Designing a nanobody against a Penicillium gag domain protein

The target is a retrotransposon gag domain-containing protein from Penicillium, possibly just one domain of it. The site is mostly helical, with an acidic loop alongside several hydrophobic side chains.

Target sequence: MGDVTKEIFVSYTVFKKKLEQTFGDIDAARTAERRLNRLRQTGSASVYAAEFQQIISHLDFDDDTYIWLFERGLKEDVKDELIRVDRPDELHKIIELAVKFDNRLYKRKLQRRELRQGGSR

Starting nanobody sequence: QVQLVESGGGVVQAGGSLRLSCAASGSISSIATMAWYRQAPGNVRRLVAAINSARNSINYEDSVRGRFTISRDNAENTVSLQMNSLKPEDTAIYYCNVITYDDRTGDFSFSWGQGTQVTVSS

Here is the predicted structure of the unmutated complex.
Amino acid sequence: MGDVTKEIFVSYTVFKKKLEQTFGDIDAARTAERRLNRLRQTGSASVYAAEFQQIISHLDFDDDTYIWLFERGLKEDVKDELIRVDRPDELHKIIELAVKFDNRLYKRKLQRRELRQGGSR
Amino acid sequence: QVQLVESGGGVVQAGGSLRLSCAASGSISSIATMAWYRQAPGNVRRLVAAINSARNSINYEDSVRGRFTISRDNAENTVSLQMNSLKPEDTAIYYCNVITYDDRTGDFSFSWGQGTQVTVSS
């Protein structure tokens, strides 16, 4: 009661234990592996990255493995942009670059549409 | 599907050595990563050492660097972990992990061994 911090800590610990027991680490990890195998960027890289990060929260691989898996699922034009630069060794920085390049590619696509629509007038 | 057979675990005194081995068999396309992970009682599974052929890298957990050596025999599709200067905190179940990639379908597969116990007594 006067131990609000203690109650939060105990509740967090109990919640974590129940999550591990309820899902079963093997089943959750196998499900995450299957989802990751199918995950591809079909729209924006930021949506893809958010889904990727949610899936890997259930896995225990190293950063080099995650970088390789993340890059494999990107659209080819985003991959092409990543090849052209010195790439960081950290997953979160790779994600930032992928989102940056994807946004730039999308902006150029919109500019090309505007030129076509203006020309067809 | 890839099948993994782990061996080499056991009980050893602190300061001793063990060599773990993991042989991969079955439908093996291209091996992207071979690794060892470990799980101590009450803890999550954590990386010990990994060979990532796709990125040409070998990575070690900080606490094992200089004491453990991961190696791969591509002809036998075997990954080994030489563990020297063992400490009681190295006590855990050690798991072999292999990630393969199918060039034709673009699919990858995760394979885990059943685990081998390593116990280091003081």
């Amino acid at each position: 009661m006067g131990d609000v911090t203690k109650e939060i800590f105990v509740s967090y610990t109990v919640f974590k234990k129940k999550l591990e027991q309820t899902f079963g680490d093997i089943d959750a990890a196998r499900t995450a592996e299957r989802r990751l195998n199918r995950l591809r960027q079909t729209g924006s890289a930021s949506v893809y990255a958010a889904e990727f990060q949610q899936i890997i929260s259930h896995l225990d691989f190293d950063d080099d493995t995650y970088i390789w898996l993340f890059e494999r699922g990107l659209k080819e034009d985003v991959k092409d942009e990543l090849i052209r630069v010195d790439r960081p060794d950290e997953l979160h920085k790779i994600i930032e670059l992928a989102v940056k390049f994807d946004n730039r590619l999308y902006k150029r696509k919109l500019q090309r549409r505007e030129l076509r629509q203006g020309g067809s007038r | 599907q890839v099948q993994l057979v782990e061996s080499g675990g056991g009980v050893v005194q602190a300061g001793g050595s063990l060599r773990l081995s993991c042989a991969a068999s079955g439908s093996i396309s291209s091996i992207a990563t071979m690794a060892w992970y470990r799980q101590a009682p009450g803890n999550v599974r954590r990386l010990v050492a990994a060979i990532n052929s796709a990125r040409n890298s070998i990575n070690y957990e900080d606490s094992v660097r200089g004491r453990f050596t991961i190696s791969r025999d591509n002809a036998e599709n075997t990954v080994s972990l030489q563990m020297n200067s063992l400490k009681p905190e190295d006590t855990a179940i050690y798991y072999c992990n292999v990630i393969t990639y199918d060039d034709r379908t673009g699919d990858f597969s995760f394979s885990w061994g059943q685990g081998t116990q390593v116990t280091v007594s003081s």

Numbering runs sequentially along each chain, not by an antibody scheme. All structures and binding outcomes here are computed predictions, not measurements.

On the target, the loop holds Asp60, Phe61 and Asp62, and the adjoining helix presents Asp64, Thr65, Trp68, Leu69 and Arg72. Another helix supplies Glu33, Leu36 and Asn37. Replacements are always in the nanobody, and the starting design is the first running best.

Round 1. Arginine 55 to methionine alters a CDR2 residue that lies against target Ile67 and forms a salt bridge with Asp64, close to the like-charged Arg87. The variant ranks lower and cannot be placed reliably on the target. The salt bridge probably matters more than any repulsion from Arg87.

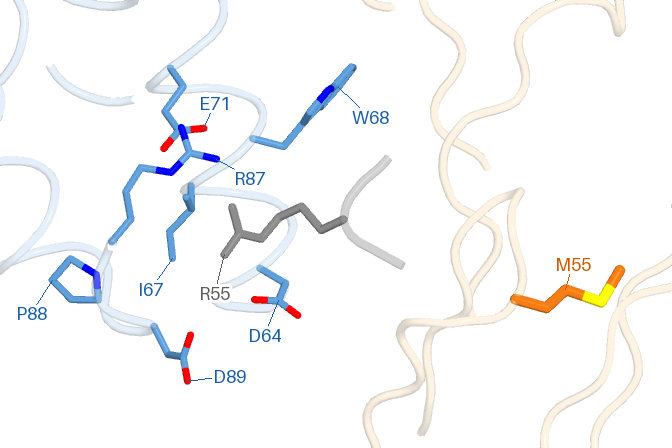
Arginine 55 to methionine, overlaid on the earlier pose near target Asp64, Ile67 and Arg87, with the old side chain gray, the new one orange and target residues blue. Throughout, dashed lines are the polar contacts of just the one model drawn; the description keeps to bonds found in a majority of the models.

Round 2. Four replacements come together: alanine 32 to leucine, arginine 55 to glycine, serine 57 to aspartate and phenylalanine 110 to tyrosine. On the target, Ala32 touches Trp68, Arg55 and Ser57 bond to Asp64, and Phe110 meets Glu33, Phe61 and Leu69. Predicted affinity falls, and the binding geometry is uncertain. Putting a negative charge beside Asp64 while removing a positive one may contribute, but no replacement is isolated.

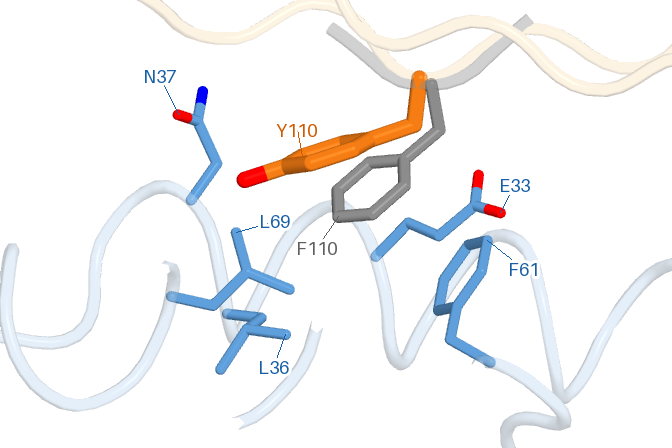
Phenylalanine 110 to tyrosine, overlaid on the earlier pose near target Glu33, Phe61 and Leu69.

Round 3. Phenylalanine 110 to isoleucine changes the CDR3 ring resting on target Glu33, Phe61 and Leu69. This design scores above the start and becomes the running best. Isoleucine keeps the first two contacts and loses Leu69. A smaller hydrophobic group seems sufficient, though the contacts do not explain the gain.

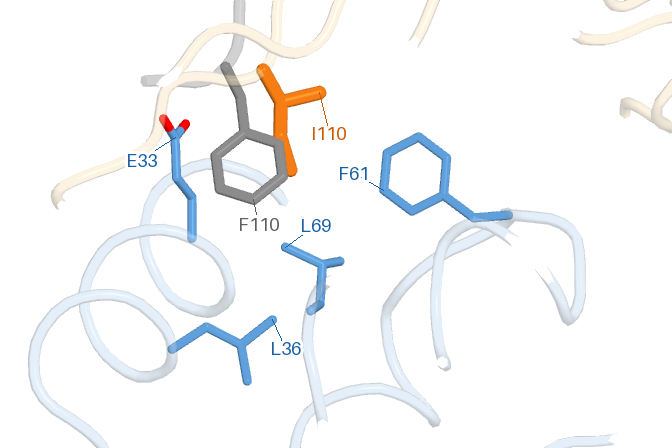
Phenylalanine 110 to isoleucine, with target Glu33, Phe61 and Leu69.

Round 4. Isoleucine 110 to aspartate acts on the same contact with target Glu33 and Phe61. The result is expected to be a much weaker binder, with no dependable docking arrangement. A carboxylate would likely repel Glu33 and be poorly solvated against Phe61.

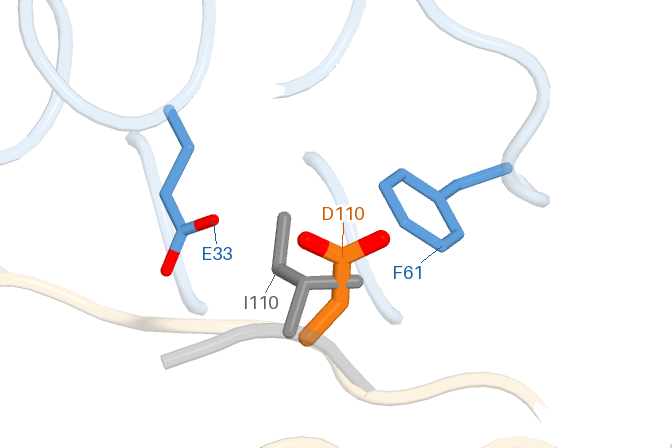
Isoleucine 110 to aspartate, overlaid on the earlier pose beside target Glu33 and Phe61.

Round 5. This round combines asparagine 52 to serine, serine 57 to threonine, phenylalanine 108 to methionine and serine 109 to threonine. Asn52 and Ser57 hydrogen-bond to target Asp64, Phe108 sits among Leu36, Asn37, Trp68, Leu69 and Arg72, and Ser109 has no lasting partner. The variant ranks far lower, and its placement is unresolved. With CDR2 and CDR3 both altered, the cause cannot be assigned.

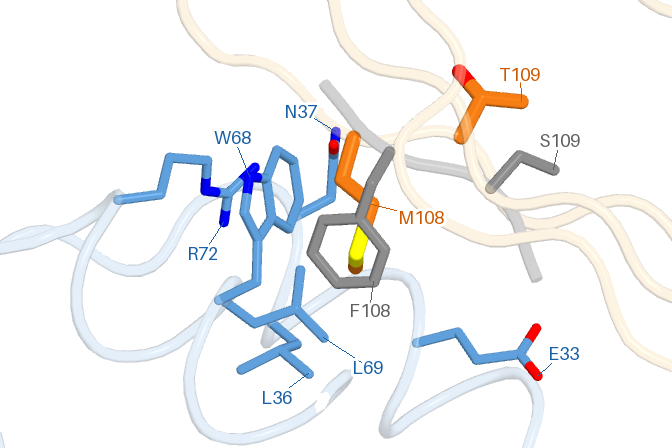
Phenylalanine 108 to methionine and serine 109 to threonine, with target Asn37, Trp68, Leu69 and Arg72.

Round 6. Asparagine 52 to aspartate changes a CDR2 amide that hydrogen-bonds to the backbone of target Asp64. Predicted affinity falls sharply, and no trustworthy complex emerges. Aspartate has nearly the same shape, so the likely problem is a lost hydrogen-bond donor or a negative charge facing an acidic patch.

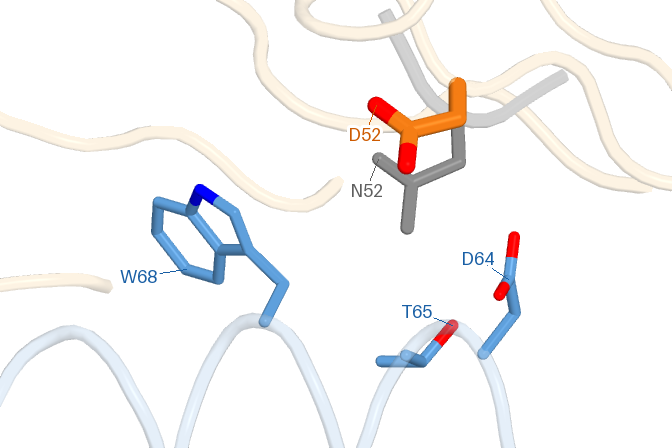
Asparagine 52 to aspartate, overlaid on the earlier pose near target Asp64, Thr65 and Trp68.

Round 7. Threonine 105 to tryptophan enlarges a CDR3 residue that only grazes target Arg40. The design ranks about level with the running best, which stays. Tryptophan also just brushes Arg40, suggesting that this position lies at the edge of the interface.

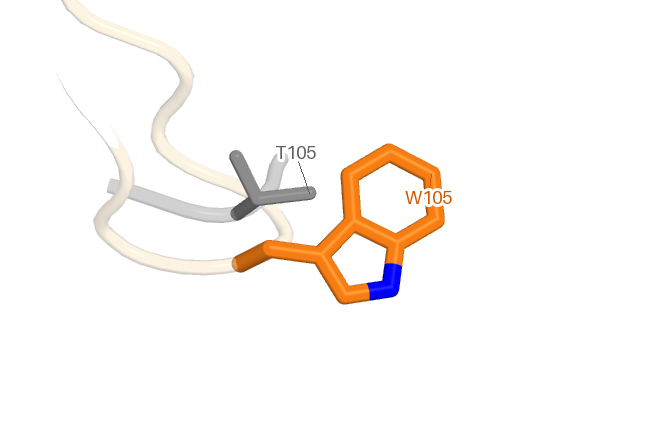
Threonine 105 to tryptophan, with no target residue close enough to be drawn.

Round 8. Phenylalanine 108 to tryptophan changes the ring enclosed by target Leu36, Asn37, Trp68, Leu69 and Arg72. The replacement is expected to hurt badly, and the model finds no convincing fit. The larger indole may be too bulky for this pocket.

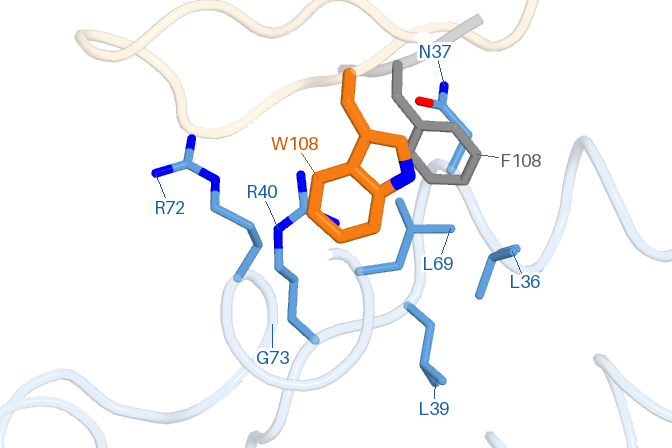
Phenylalanine 108 to tryptophan, with target Leu36, Asn37, Leu69 and Arg72.

Round 9. Threonine 33 to arginine lengthens a CDR1 residue that scarcely reaches target Thr65. Predicted affinity rises greatly, making this the running best. Arg33 forms a salt bridge with Asp62, hydrogen-bonds to Thr65 and lies against Phe61. Nanobody Tyr37 and Leu47 also gain hydrogen bonds to target Asp60, and Asn52 switches from Asp64 to Thr65. A long, positive side chain appears to complement both the charge and the ring of this loop.

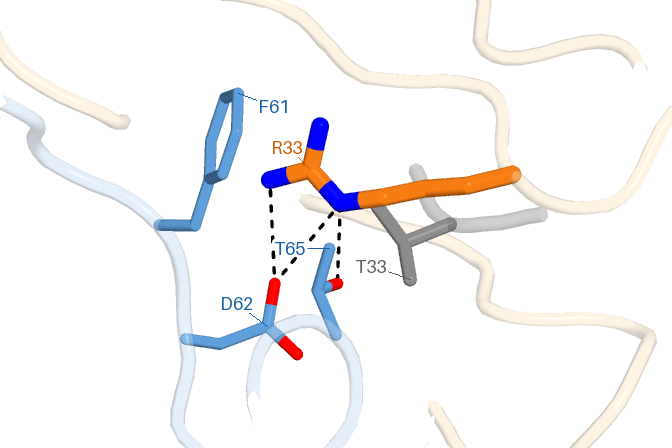
Threonine 33 to arginine, with target Phe61, Asp62 and Thr65.

Round 10. Arginine 33 to tyrosine tests the residue now engaging target Phe61, Asp62 and Thr65. The variant scores far below the running best. Tyrosine hydrogen-bonds to Asp62 and Thr65 but loses the salt bridge and the Phe61 contact, and the new bonds from nanobody Leu47 and Asn52 disappear. Neutral hydrogen bonds seem a poor substitute for the charge pair.

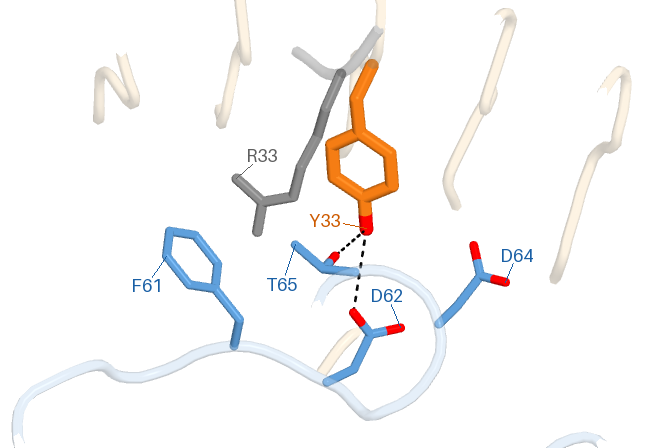
Arginine 33 to tyrosine, with target Phe61, Asp62 and Thr65.

Round 11. Tyrosine 101 to methionine changes a CDR3 ring lying on target Trp68. Predicted affinity holds roughly steady, and the running best keeps tyrosine. Methionine covers Trp68 and reaches Arg72, so hydrophobic contact may be enough here without a ring.

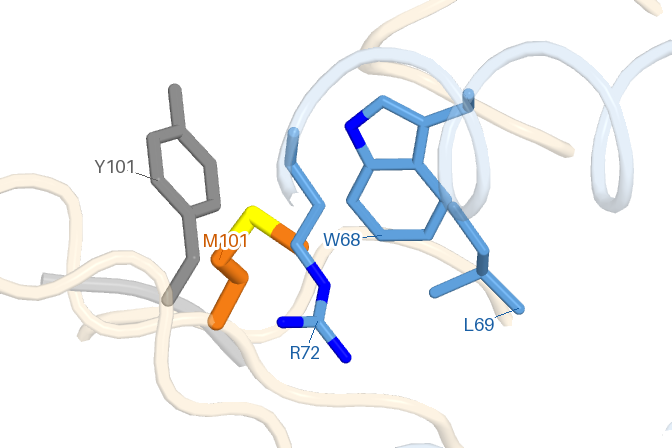
Tyrosine 101 to methionine, with target Trp68, Leu69 and Arg72.

Round 12. CDR3 receives asparagine 97 to tryptophan, phenylalanine 108 to glutamine and isoleucine 110 to lysine. Asn97 skims target Phe61, Phe108 contacts Leu36, Asn37 and Leu69, and Ile110 meets Glu33 and Phe61. The combination ranks far lower, with no credible binding mode. Making two hydrophobic contacts polar is a plausible cause, although the added tryptophan could also interfere.

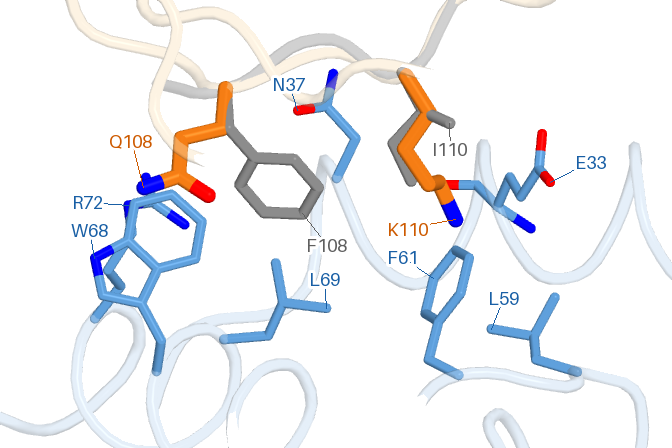
Phenylalanine 108 to glutamine and isoleucine 110 to lysine, overlaid on the earlier pose near target Glu33, Asn37, Phe61 and Leu69.

Round 13. Arginine 33 to glycine removes the side chain that reaches target Phe61, Asp62 and Thr65. A much weaker binder is expected. Glycine makes no lasting contact, and the hydrogen bonds that nanobody Asn52 and Asn59 gain to target Asp64 apparently cannot compensate. Arginine's reach and charge are the likely losses.

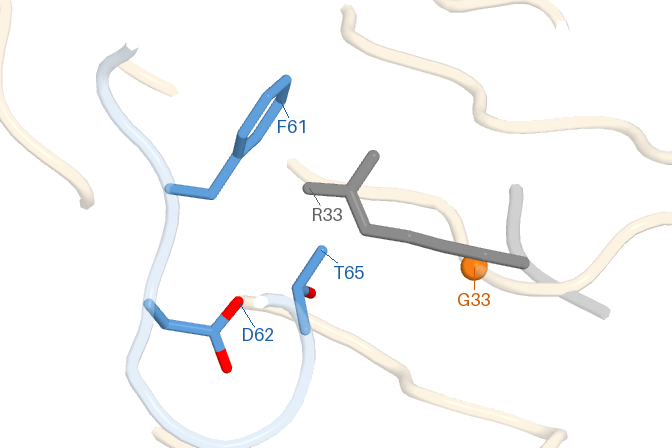
Arginine 33 to glycine, with target Phe61, Asp62 and Thr65.

Round 14. The replacements are isoleucine 31 to leucine, alanine 32 to aspartate, tyrosine 101 to phenylalanine and isoleucine 110 to phenylalanine. Ile31 has no regular partner, Ala32 and Tyr101 touch target Trp68, and Ile110 meets Glu33 and Phe61. The design ranks higher, and all four pass into the running best. These contacts persist, Phe101 adds target Arg72, and nanobody Ser57 and Asn59 engage Asp64 more fully. No single replacement can be credited, so the return of Phe110 does not overturn round 3.

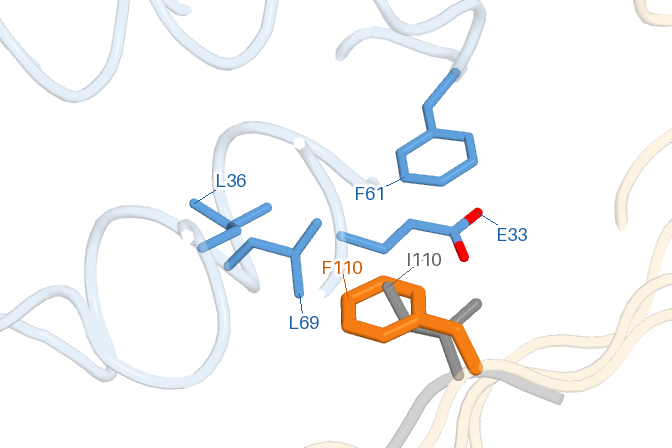
Isoleucine 110 to phenylalanine, with target Glu33, Leu36, Phe61 and Leu69.

Round 15. Phenylalanine 101 to methionine revisits the position touching target Trp68 and Arg72. The variant scores about the same, and the running best retains phenylalanine. Methionine preserves both contacts, again suggesting that this surface accepts different hydrophobic shapes.

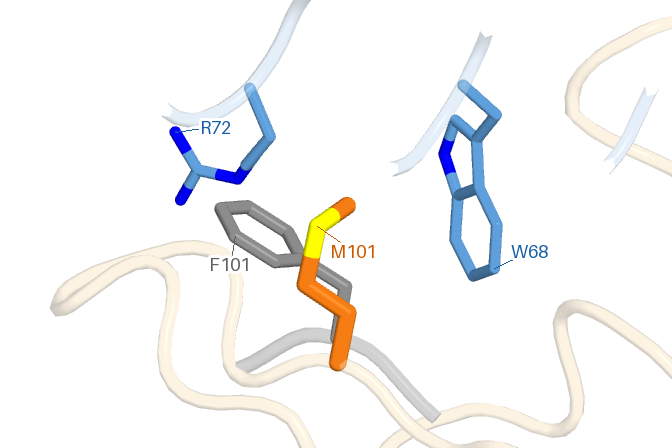
Phenylalanine 101 to methionine, with target Trp68 and Arg72.

Round 16. Aspartate 32 to serine accompanies asparagine 59 to threonine and phenylalanine 108 to isoleucine. On the target, Asp32 touches Trp68, Asn59 hydrogen-bonds to Asp62 and Asp64, and Phe108 rests on Trp68, Leu69 and Arg72. Together they are expected to help, and this becomes the running best. Ser32 hardly reaches Trp68, and Thr59 touches Asp62 without the hydrogen bonds. Ile108 trades Trp68 for packing against Leu36 and Asn37, while nanobody Arg33 gains Trp68. Better pocket fit or one less negative charge could contribute, but neither is tested alone.

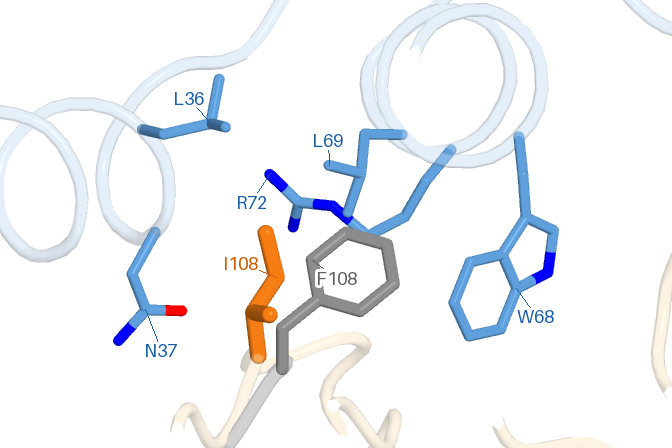
Phenylalanine 108 to isoleucine, with target Leu36, Asn37, Leu69 and Arg72.

Round 17. Alanine 50 to glycine joins asparagine 52 to threonine, serine 57 to asparagine and phenylalanine 101 to tyrosine. Ala50 grazes target Asp62, Asn52 and Ser57 hydrogen-bond to Thr65 and Asp64 respectively, and Phe101 covers Trp68, Leu69 and Arg72. Predicted affinity falls steeply, so the running best stands. Both hydrogen bonds vanish, as do the framework's bonds to Asp60, and Tyr101 loses Leu69. A weakened polar network is a likely explanation, though the replacements cannot be separated.

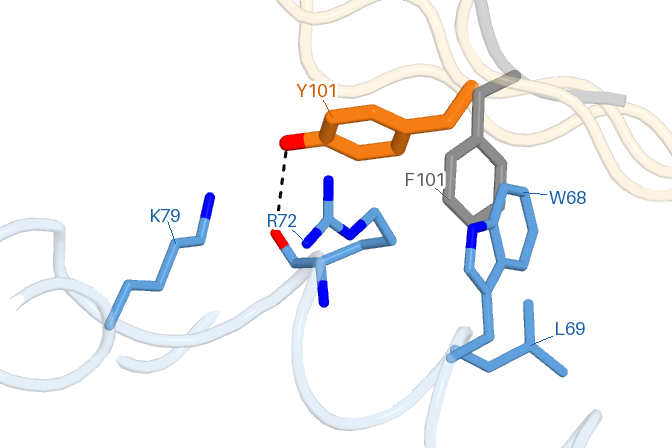
Phenylalanine 101 to tyrosine, with target Trp68, Leu69 and Arg72.

The best design overall comes from round 16. It ranks far higher than the start and has a confidently predicted interface. It differs from the start by Leu31, Ser32, Arg33, Thr59, Phe101 and Ile108.

Final nanobody sequence: QVQLVESGGGVVQAGGSLRLSCAASGSISSLSRMAWYRQAPGNVRRLVAAINSARNSITYEDSVRGRFTISRDNAENTVSLQMNSLKPEDTAIYYCNVITFDDRTGDISFSWGQGTQVTVSS

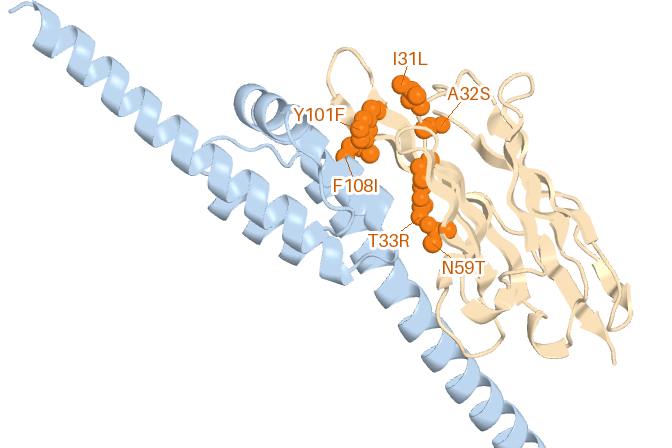
The final complex, with the target pale blue, the nanobody pale orange and side chains that differ from the start as orange spheres.

The predictions favor positive charge and hydrogen-bond donors facing the target's acidic patch. The clearest case is nanobody Arg33, paired with target Asp62. Nanobody Arg55 and Ser57 hold target Asp64, Asn52 bonds to Thr65, and framework Tyr37 and Leu47 anchor Asp60.

Across the rest of the site, the predictions favor moderately sized hydrophobic side chains in CDR3. Position 101 takes phenylalanine, tyrosine or methionine against target Trp68, position 108 takes isoleucine or phenylalanine beside Leu69, and position 110 takes either of those two against Phe61. The changes to avoid are removing Arg33 or Arg55, placing aspartate at 52 or 110, and enlarging 108 to tryptophan. Extra bulk at peripheral position 105 brings no predicted benefit.